Engineer: A tyrosine at the end of a helix marks this site on the B5 domain of the Staphylococcus haemolyticus phenylalanine--tRNA ligase beta subunit.

The target is: SFVTPIDITAEKVNKTIGFNLSNDEIQSIFRQLGFETTLKGETLTVNVPSRRKDITIKEDLIEEVARIYGYDEIPS

The starting nanobody is: QVQLVESGGGLVQPGGSLRLSCVASGFTFSPDFIVYMGWFRQAPGKEREGLSRIFELPPDLTSYSDSVKGRFTISRDNAKNTVYLQMNSLKPEDTAVYYCARVEIDIETGERTKYWGQGTQVTVSS

Co-folded model of the target and the binder:
């Protein structure tokens, strides 16, 4: 199947969504969203299915995480 | 048939503590959804206000509103399908009906479907 690999760090994700999650927890988030994820050093490679044409670069991936986990009815 | 049942409300003096419980039943896992449990409250004449949430995965991913941060703690016991709200340093302005909610977020659309309990009264008065 076709995927778009996108590299990102847990630091970048945490800074965006306002959490302090481990690499394992960040990988769990991506996997729950349906994205296979591998870690080499501090870089996560997130394999986004080609059907998600709205997610092709790092910024799109971050927006996807923020859409689900970042913005809600519970004010911060 | 899905159900959320709150308990643990009551009358308490300012500065006191209460622990609310919410038992969930009838919900089934679906890989289509991201799920969190949350606590909301509604005081007379005010709109319902979100207080705290806890995500199913990753475990212990939590958020708090500024009005309760540092005083209230959400937690989960997955073996009992129960979510708790530990409320410390209670103030008269915390008086409200407290509601448990389950929120299912459709991964593809971002749409939220909310399931509500019937609520439990918390009254903080001398």
């Amino acid at each position: 199947s076709f995927v778009t690999p996108i590299d990102i760090t847990a630091e970048k994700v945490n800074k965006t969504i306002g959490f302090n999650l481990s690499n394992d927890e960040i990988q769990s988030i991506f996997r729950q969203l349906g994205f296979e994820t591998t870690l080499k050093g501090e870089t996560l490679t997130v394999n986004v299915p080609s059907r998600r044409k709205d997610i092709t670069i790092k910024e799109d991936l971050i927006e996807e995480v923020a859409r689900i986990y970042g913005y809600d009815e519970i004010p911060s | 048939q899905v159900q959320l049942v709150e308990s643990g409300g009551g009358l308490v003096q300012p500065g006191g503590s209460l622990r609310l419980s919410c038992v969930a039943s009838g919900f089934t896992f679906s890989p289509d959804f991201i799920v969190y449990m949350g606590w909301f409250r509604q005081a007379p004449g005010k709109e319902r206000e979100g207080l705290s949430r806890i995500f199913e995965l990753p475990p212990d991913l939590t958020s708090y509103s500024d009005s309760v941060k540092g005083r209230f703690t959400i937690s989960r016991d997955n073996a009992k399908n129960t979510v708790y709200l530990q409320m410390n340093s209670l103030k008269p302005e915390d008086t409200a009906v407290y509601y448990c909610a389950r929120v299912e977020i459709d991964i593809e659309t971002g749409e939220r479907t909310k399931y509500w309990g019937q609520g439990t009264q918390v009254t903080v008065s001398s």

Analyst: That tyrosine is target Y69, with each chain numbered sequentially rather than by an antibody scheme. All structures and effects on binding here are computed, not measured. Substitutions go into the best binder so far, the parent sequence.

Engineer: In CDR3, D106 grazes target R67 and I68, I107 bonds to R67, and R112 pairs with target D72. T62 in CDR2 has no stable contact. Is T62Y/D106Y/I107M/R112K likely to hurt?

Analyst: Yes, it likely hurts badly. No reliable complex emerges, so contacts cannot show which substitution is responsible.

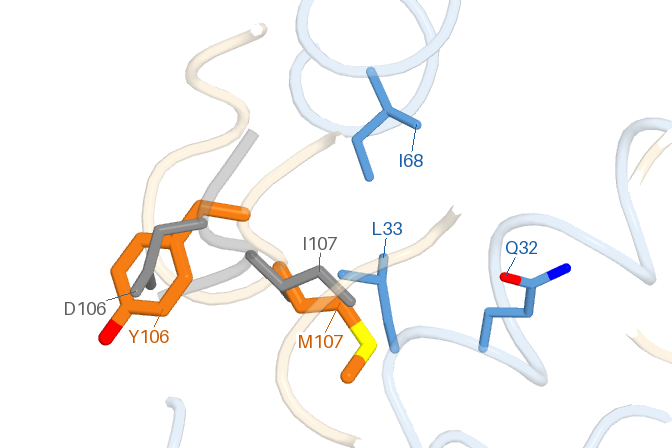
I107M and D106Y, with old side chains gray, new ones orange, and target Q32, L33 and I68 blue. In every panel, a dashed line is a polar contact in that particular model; the discussion ignores those that don't recur across predictions.

Engineer: D60 in CDR2 has no regular partner, and D106 only brushes the target. Does D60P/D106P undermine what the parent sequence does well?

Analyst: No, it builds on it slightly in the prediction, and both are kept. Neither proline adds contacts, but binder P58 gains backbone hydrogen bonds to target S28 and Q32. Proline restricts the backbone, so the pair may subtly reshape the loops.

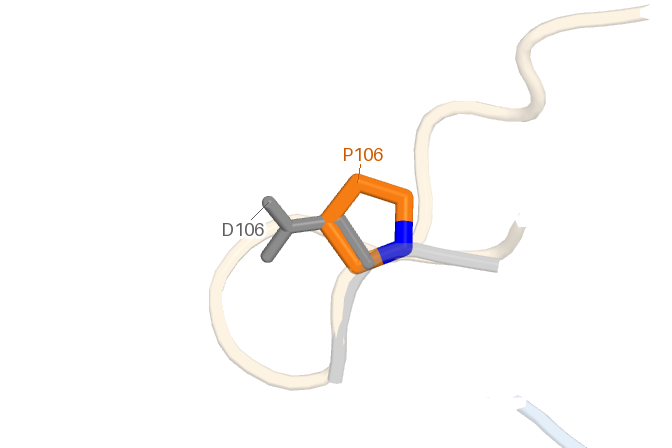
D106P, with no target residue near enough to draw.

Engineer: P58 makes those bonds, while L61, also in CDR2, rests against target F19, L21 and Y69. Up, down or flat for P58F/L61I?

Analyst: Predicted binding is up, making this the parent sequence. F58 only skims target S28, I61 meets E25, I29 and Y69, and binder P59 now bonds to S28. The loop may sit better along the helix, though neither substitution is isolated.

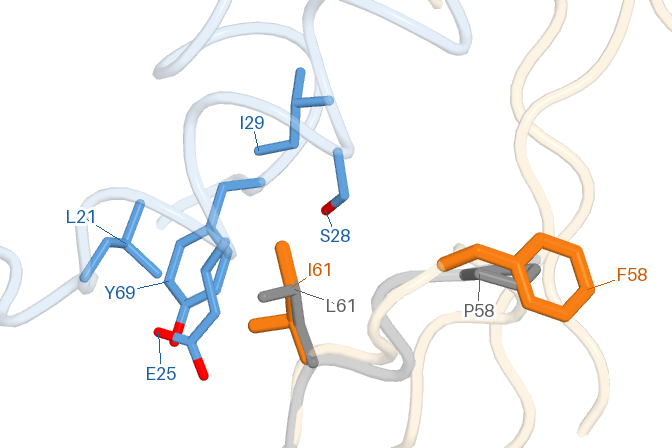
P58F/L61I by target L21, E25, S28, I29 and Y69, with the old binder laid onto the new pose.

Engineer: F33 in CDR1, F58 and P106 lightly touch target Q32, S28 and R67, respectively. I107 lies against target Q32 and L33 and bonds to R67. Does F33Y/F58N/P106R/I107K compromise binding?

Analyst: Yes, slightly, as modelled, so the parent sequence stays. K107 keeps the packing and bonds to target Q32's backbone, N58 grazes S28, and Y33 and R106 find no lasting partner. Losing contact with target R67 may contribute.

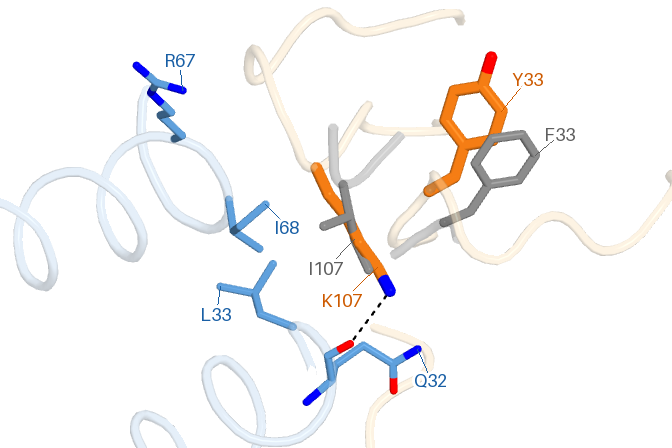
I107K and F33Y with target Q32, L33, R67 and I68.

Engineer: Y36 in CDR1 hydrogen-bonds to target E73, and K114 in CDR3 forms a salt bridge with it. Adding the peripheral F33 and F58, how's binding affected by F33Y/Y36E/F58D/K114Y?

Analyst: It isn't, really, in the prediction, and the set is dropped. Both bonds disappear, but D58's backbone bonds to target R31, and framework F40 and G50 reach target P75, perhaps compensating.

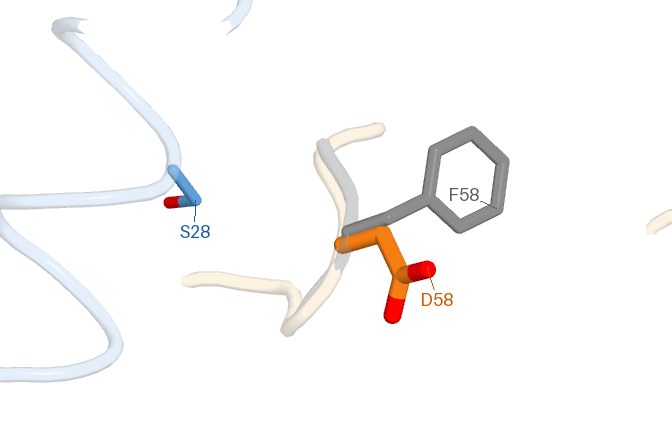
F58D beside target S28.

Engineer: F55 in CDR2 leans on target Y69, and F58 skims S28. Would F55L/F58N make the binder better?

Analyst: Probably not; it looks unchanged and isn't kept. Both contacts persist, suggesting that leucine can cover the tyrosine without an aromatic ring of its own.

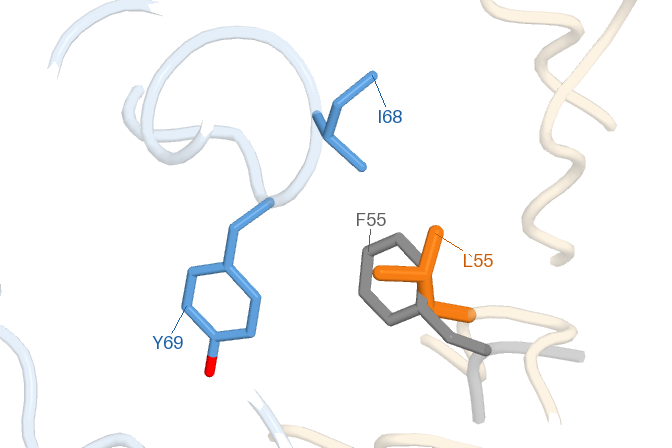
F55L beside target I68 and Y69.

Engineer: S30 in CDR1 lacks a stable contact, while F55 has target Y69. Could you tell me whether S30D/F55G is likely to hurt?

Analyst: Yes, the predicted loss is large, with no dependable bound structure. Glycine has no side chain, so it plausibly leaves Y69 uncovered, although this trial cannot exclude S30D.

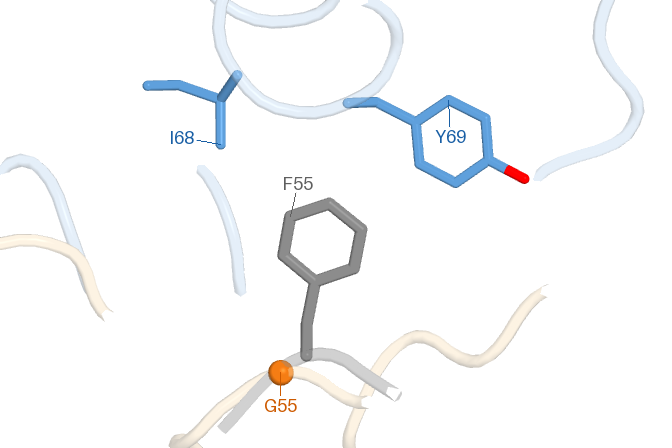
F55G beside target I68 and Y69.

Engineer: Add changes at F58 and P106, which brush target S28 and R67. Does S30D/F55G/F58P/P106S undermine the parent sequence?

Analyst: Yes, it is predicted to undermine it severely. P58 and S106 retain light contacts, but neither D30 nor G55 engages the target. Lost packing on Y69 is again the likely cause.

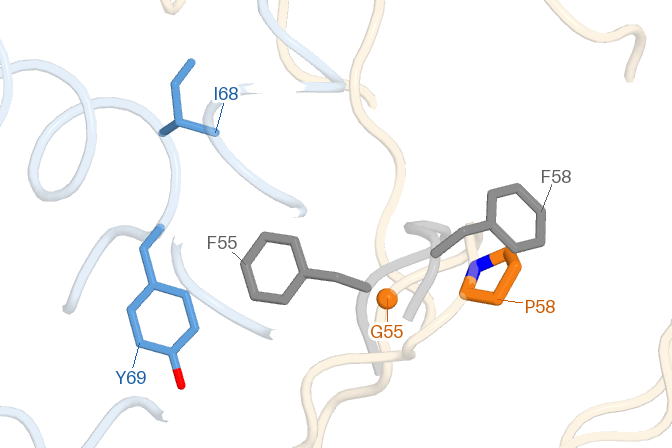
F55G and F58P with target I68 and Y69.

Engineer: In CDR3, E108 grazes target R67, and R112 bonds to the backbones of R67 and I68. Up, down or flat for E108W/R112L?

Analyst: Flat, as computed, so neither carries forward. W108 lies against target R51 and R52, and L112 against Y71, while binder K114 loses its salt bridge. Added packing may just offset lost polar contacts.

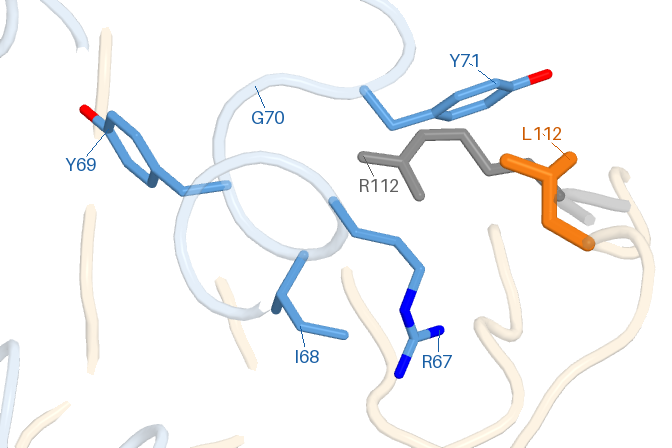
R112L alongside target R67 through Y71.

Engineer: I61 contacts target E25, I29 and Y69, and I107 contacts Q32, L33 and R67. F33 and E108 are marginal. Does F33S/I61M/I107N/E108W compromise binding?

Analyst: Yes, heavily, by the prediction, and there is no trustworthy pose to explain it. Replacing two branched hydrophobic side chains with flexible methionine and short, polar asparagine could loosen both loops.

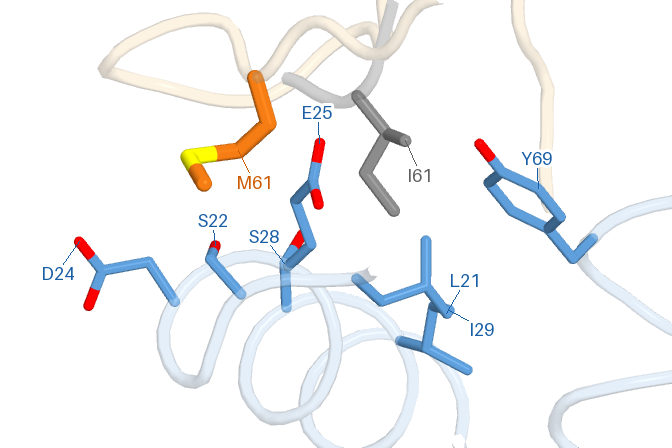
I61M among target L21, E25, S28, I29 and Y69.

Engineer: Next to the lightly engaged F58, P59 sits on target D24 and S28, bonding to the latter. How's binding affected by F58Y/P59R?

Analyst: Very negatively, the prediction says. Yet both new residues bond to S28, and R59 forms a salt bridge with D24. These contacts don't explain the loss; perhaps an exposed charge pair cannot replace proline's control of loop shape.

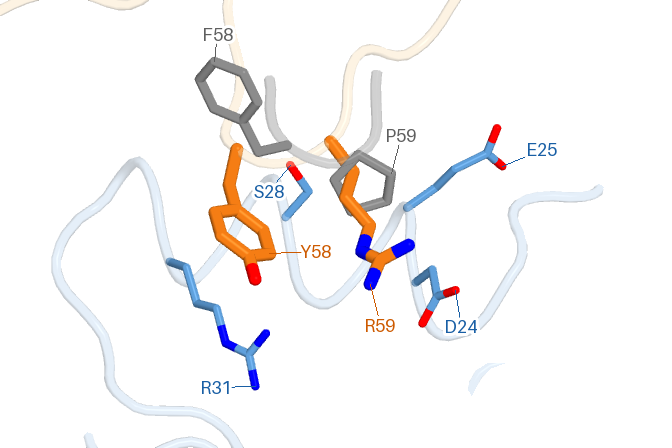
F58Y/P59R with target D24, E25, S28 and R31.

Engineer: L57 in CDR2 nestles against target S28, I29 and Q32, while P106 skims R67. Would L57H/P106Y make the binder better?

Analyst: Probably not; it looks level, and the parent sequence stands. H57 keeps that packing and hydrogen-bonds to target S28 and Y69, while Y106 stays peripheral. The bonds may only repay the cost of taking histidine out of water.

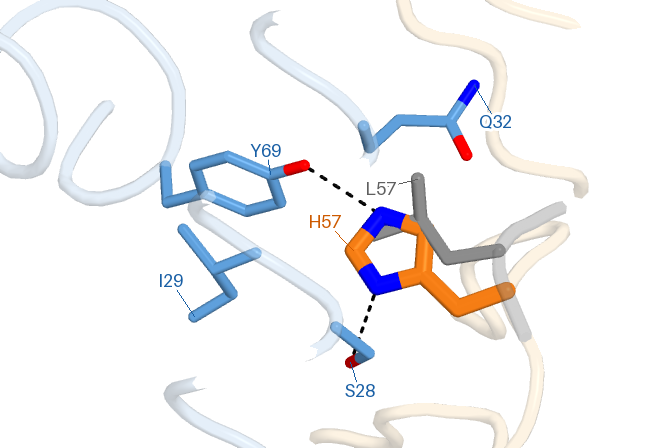
L57H with target S28, I29, Q32 and Y69.

Engineer: Y36 and K114 hold target E73, F55 covers Y69, and F58 brushes S28. Is Y36E/F55L/F58D/K114Y likely to hurt?

Analyst: No, the predicted interaction stays about the same, and nothing is adopted. E36 has no partner, but L55 still covers target Y69, D58 bonds to R31, and Y114 meets P75. Those bonds to E73 again seem replaceable.

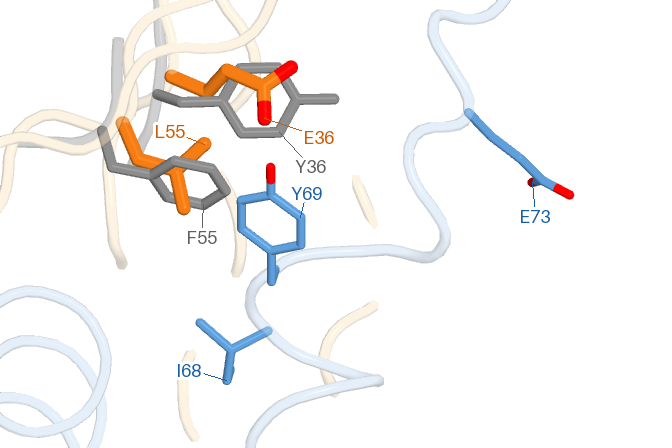
F55L and Y36E with target I68, Y69 and E73.

Engineer: Y36 bonds to target E73, which V103 in CDR3 hardly reaches. E56 in CDR2 has no steady partner, and I107 contacts target Q32, L33 and R67. Does Y36A/E56F/V103I/I107K undermine the parent sequence?

Analyst: No, it is predicted to build on it, and all four are kept. A36 and F56 make no stable contact, while I103 presses against E73. K107 retains the packing, bonds to target Q32's backbone, and uses its own backbone to reach R52 and R67. Lysine's hydrocarbon stem and polar tip may suit this spot, but it also appears in a slightly worse variant, so credit belongs to the combination.

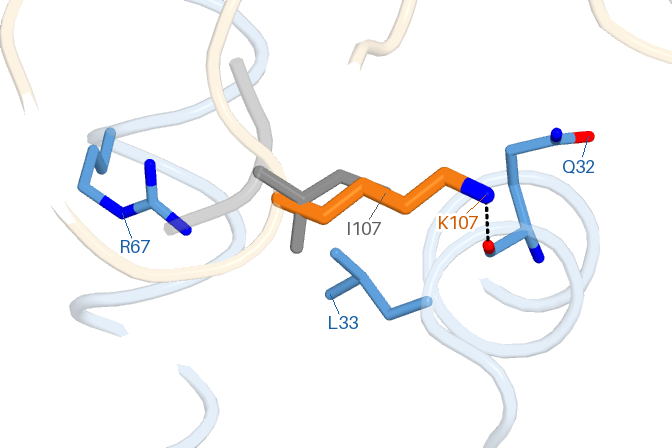
I107K with target Q32, L33 and R67.

Engineer: F55 now rests on both target I68 and Y69, and S30 remains unengaged. Up, down or flat for S30D/F55L?

Analyst: Flat, as modelled, so the parent sequence holds. D30 stays free and L55 touches both residues lightly. With S30D tolerated here, glycine looks like the cause of the earlier losses at position 55.

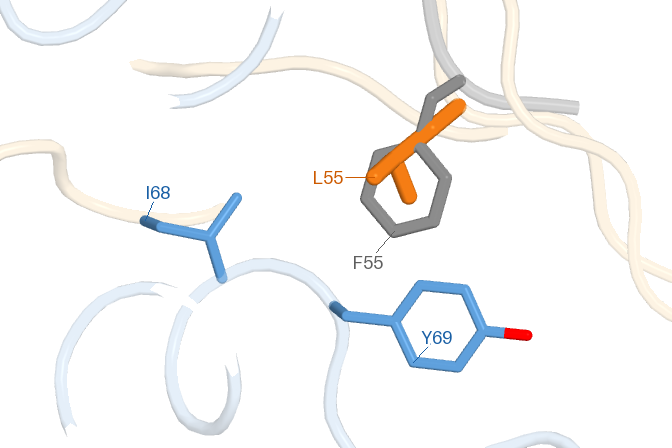
F55L near target I68 and Y69.

Engineer: Which design comes out best overall?

Analyst: The one carrying Y36A/E56F/P58F/D60P/L61I/V103I/D106P/I107K. It has a confidently modelled interface and is predicted to bind far better than the start.

Its sequence is: QVQLVESGGGLVQPGGSLRLSCVASGFTFSPDFIVAMGWFRQAPGKEREGLSRIFFLFPPITSYSDSVKGRFTISRDNAKNTVYLQMNSLKPEDTAVYYCARIEIPKETGERTKYWGQGTQVTVSS

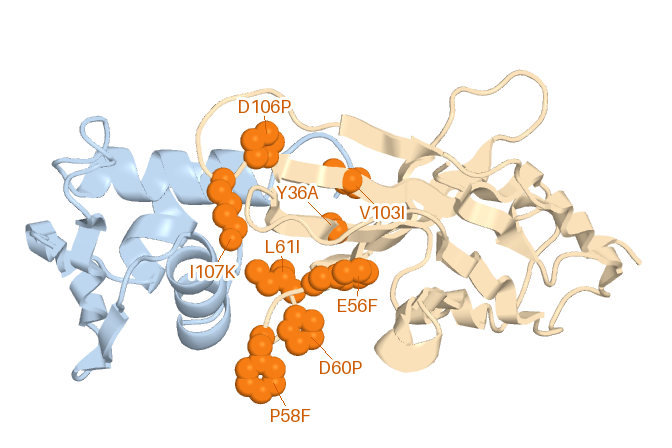
The final complex, with the target pale blue, the binder pale orange and side chains changed from the start as orange spheres.

Engineer: What does this target want from a binder?

Analyst: The predictions favor hydrophobic cover over target I68 and Y69, supplied by binder I34, F55, I61 and I105. Position 55 accepts phenylalanine or leucine. Along the target helix from D24 to L33, they favor proline at binder position 59, leucine or histidine at 57, and a side chain that can pack at 107, either isoleucine or, in suitable company, lysine.

Polar contacts surround that patch: the CDR3 backbone bonds to target R67, binder E108 pairs with target R51, and binder R53, R112 and K114 pair with target E73. Positions 112 and 114 appear replaceable when other contacts compensate, and 36 and 58 are permissive.

The predictions argue against glycine at 55, the F58Y/P59R pair, and the combinations that put methionine or asparagine at 107. Overall, they favor preserving packing and loop shape over simply adding hydrogen bonds or salt bridges.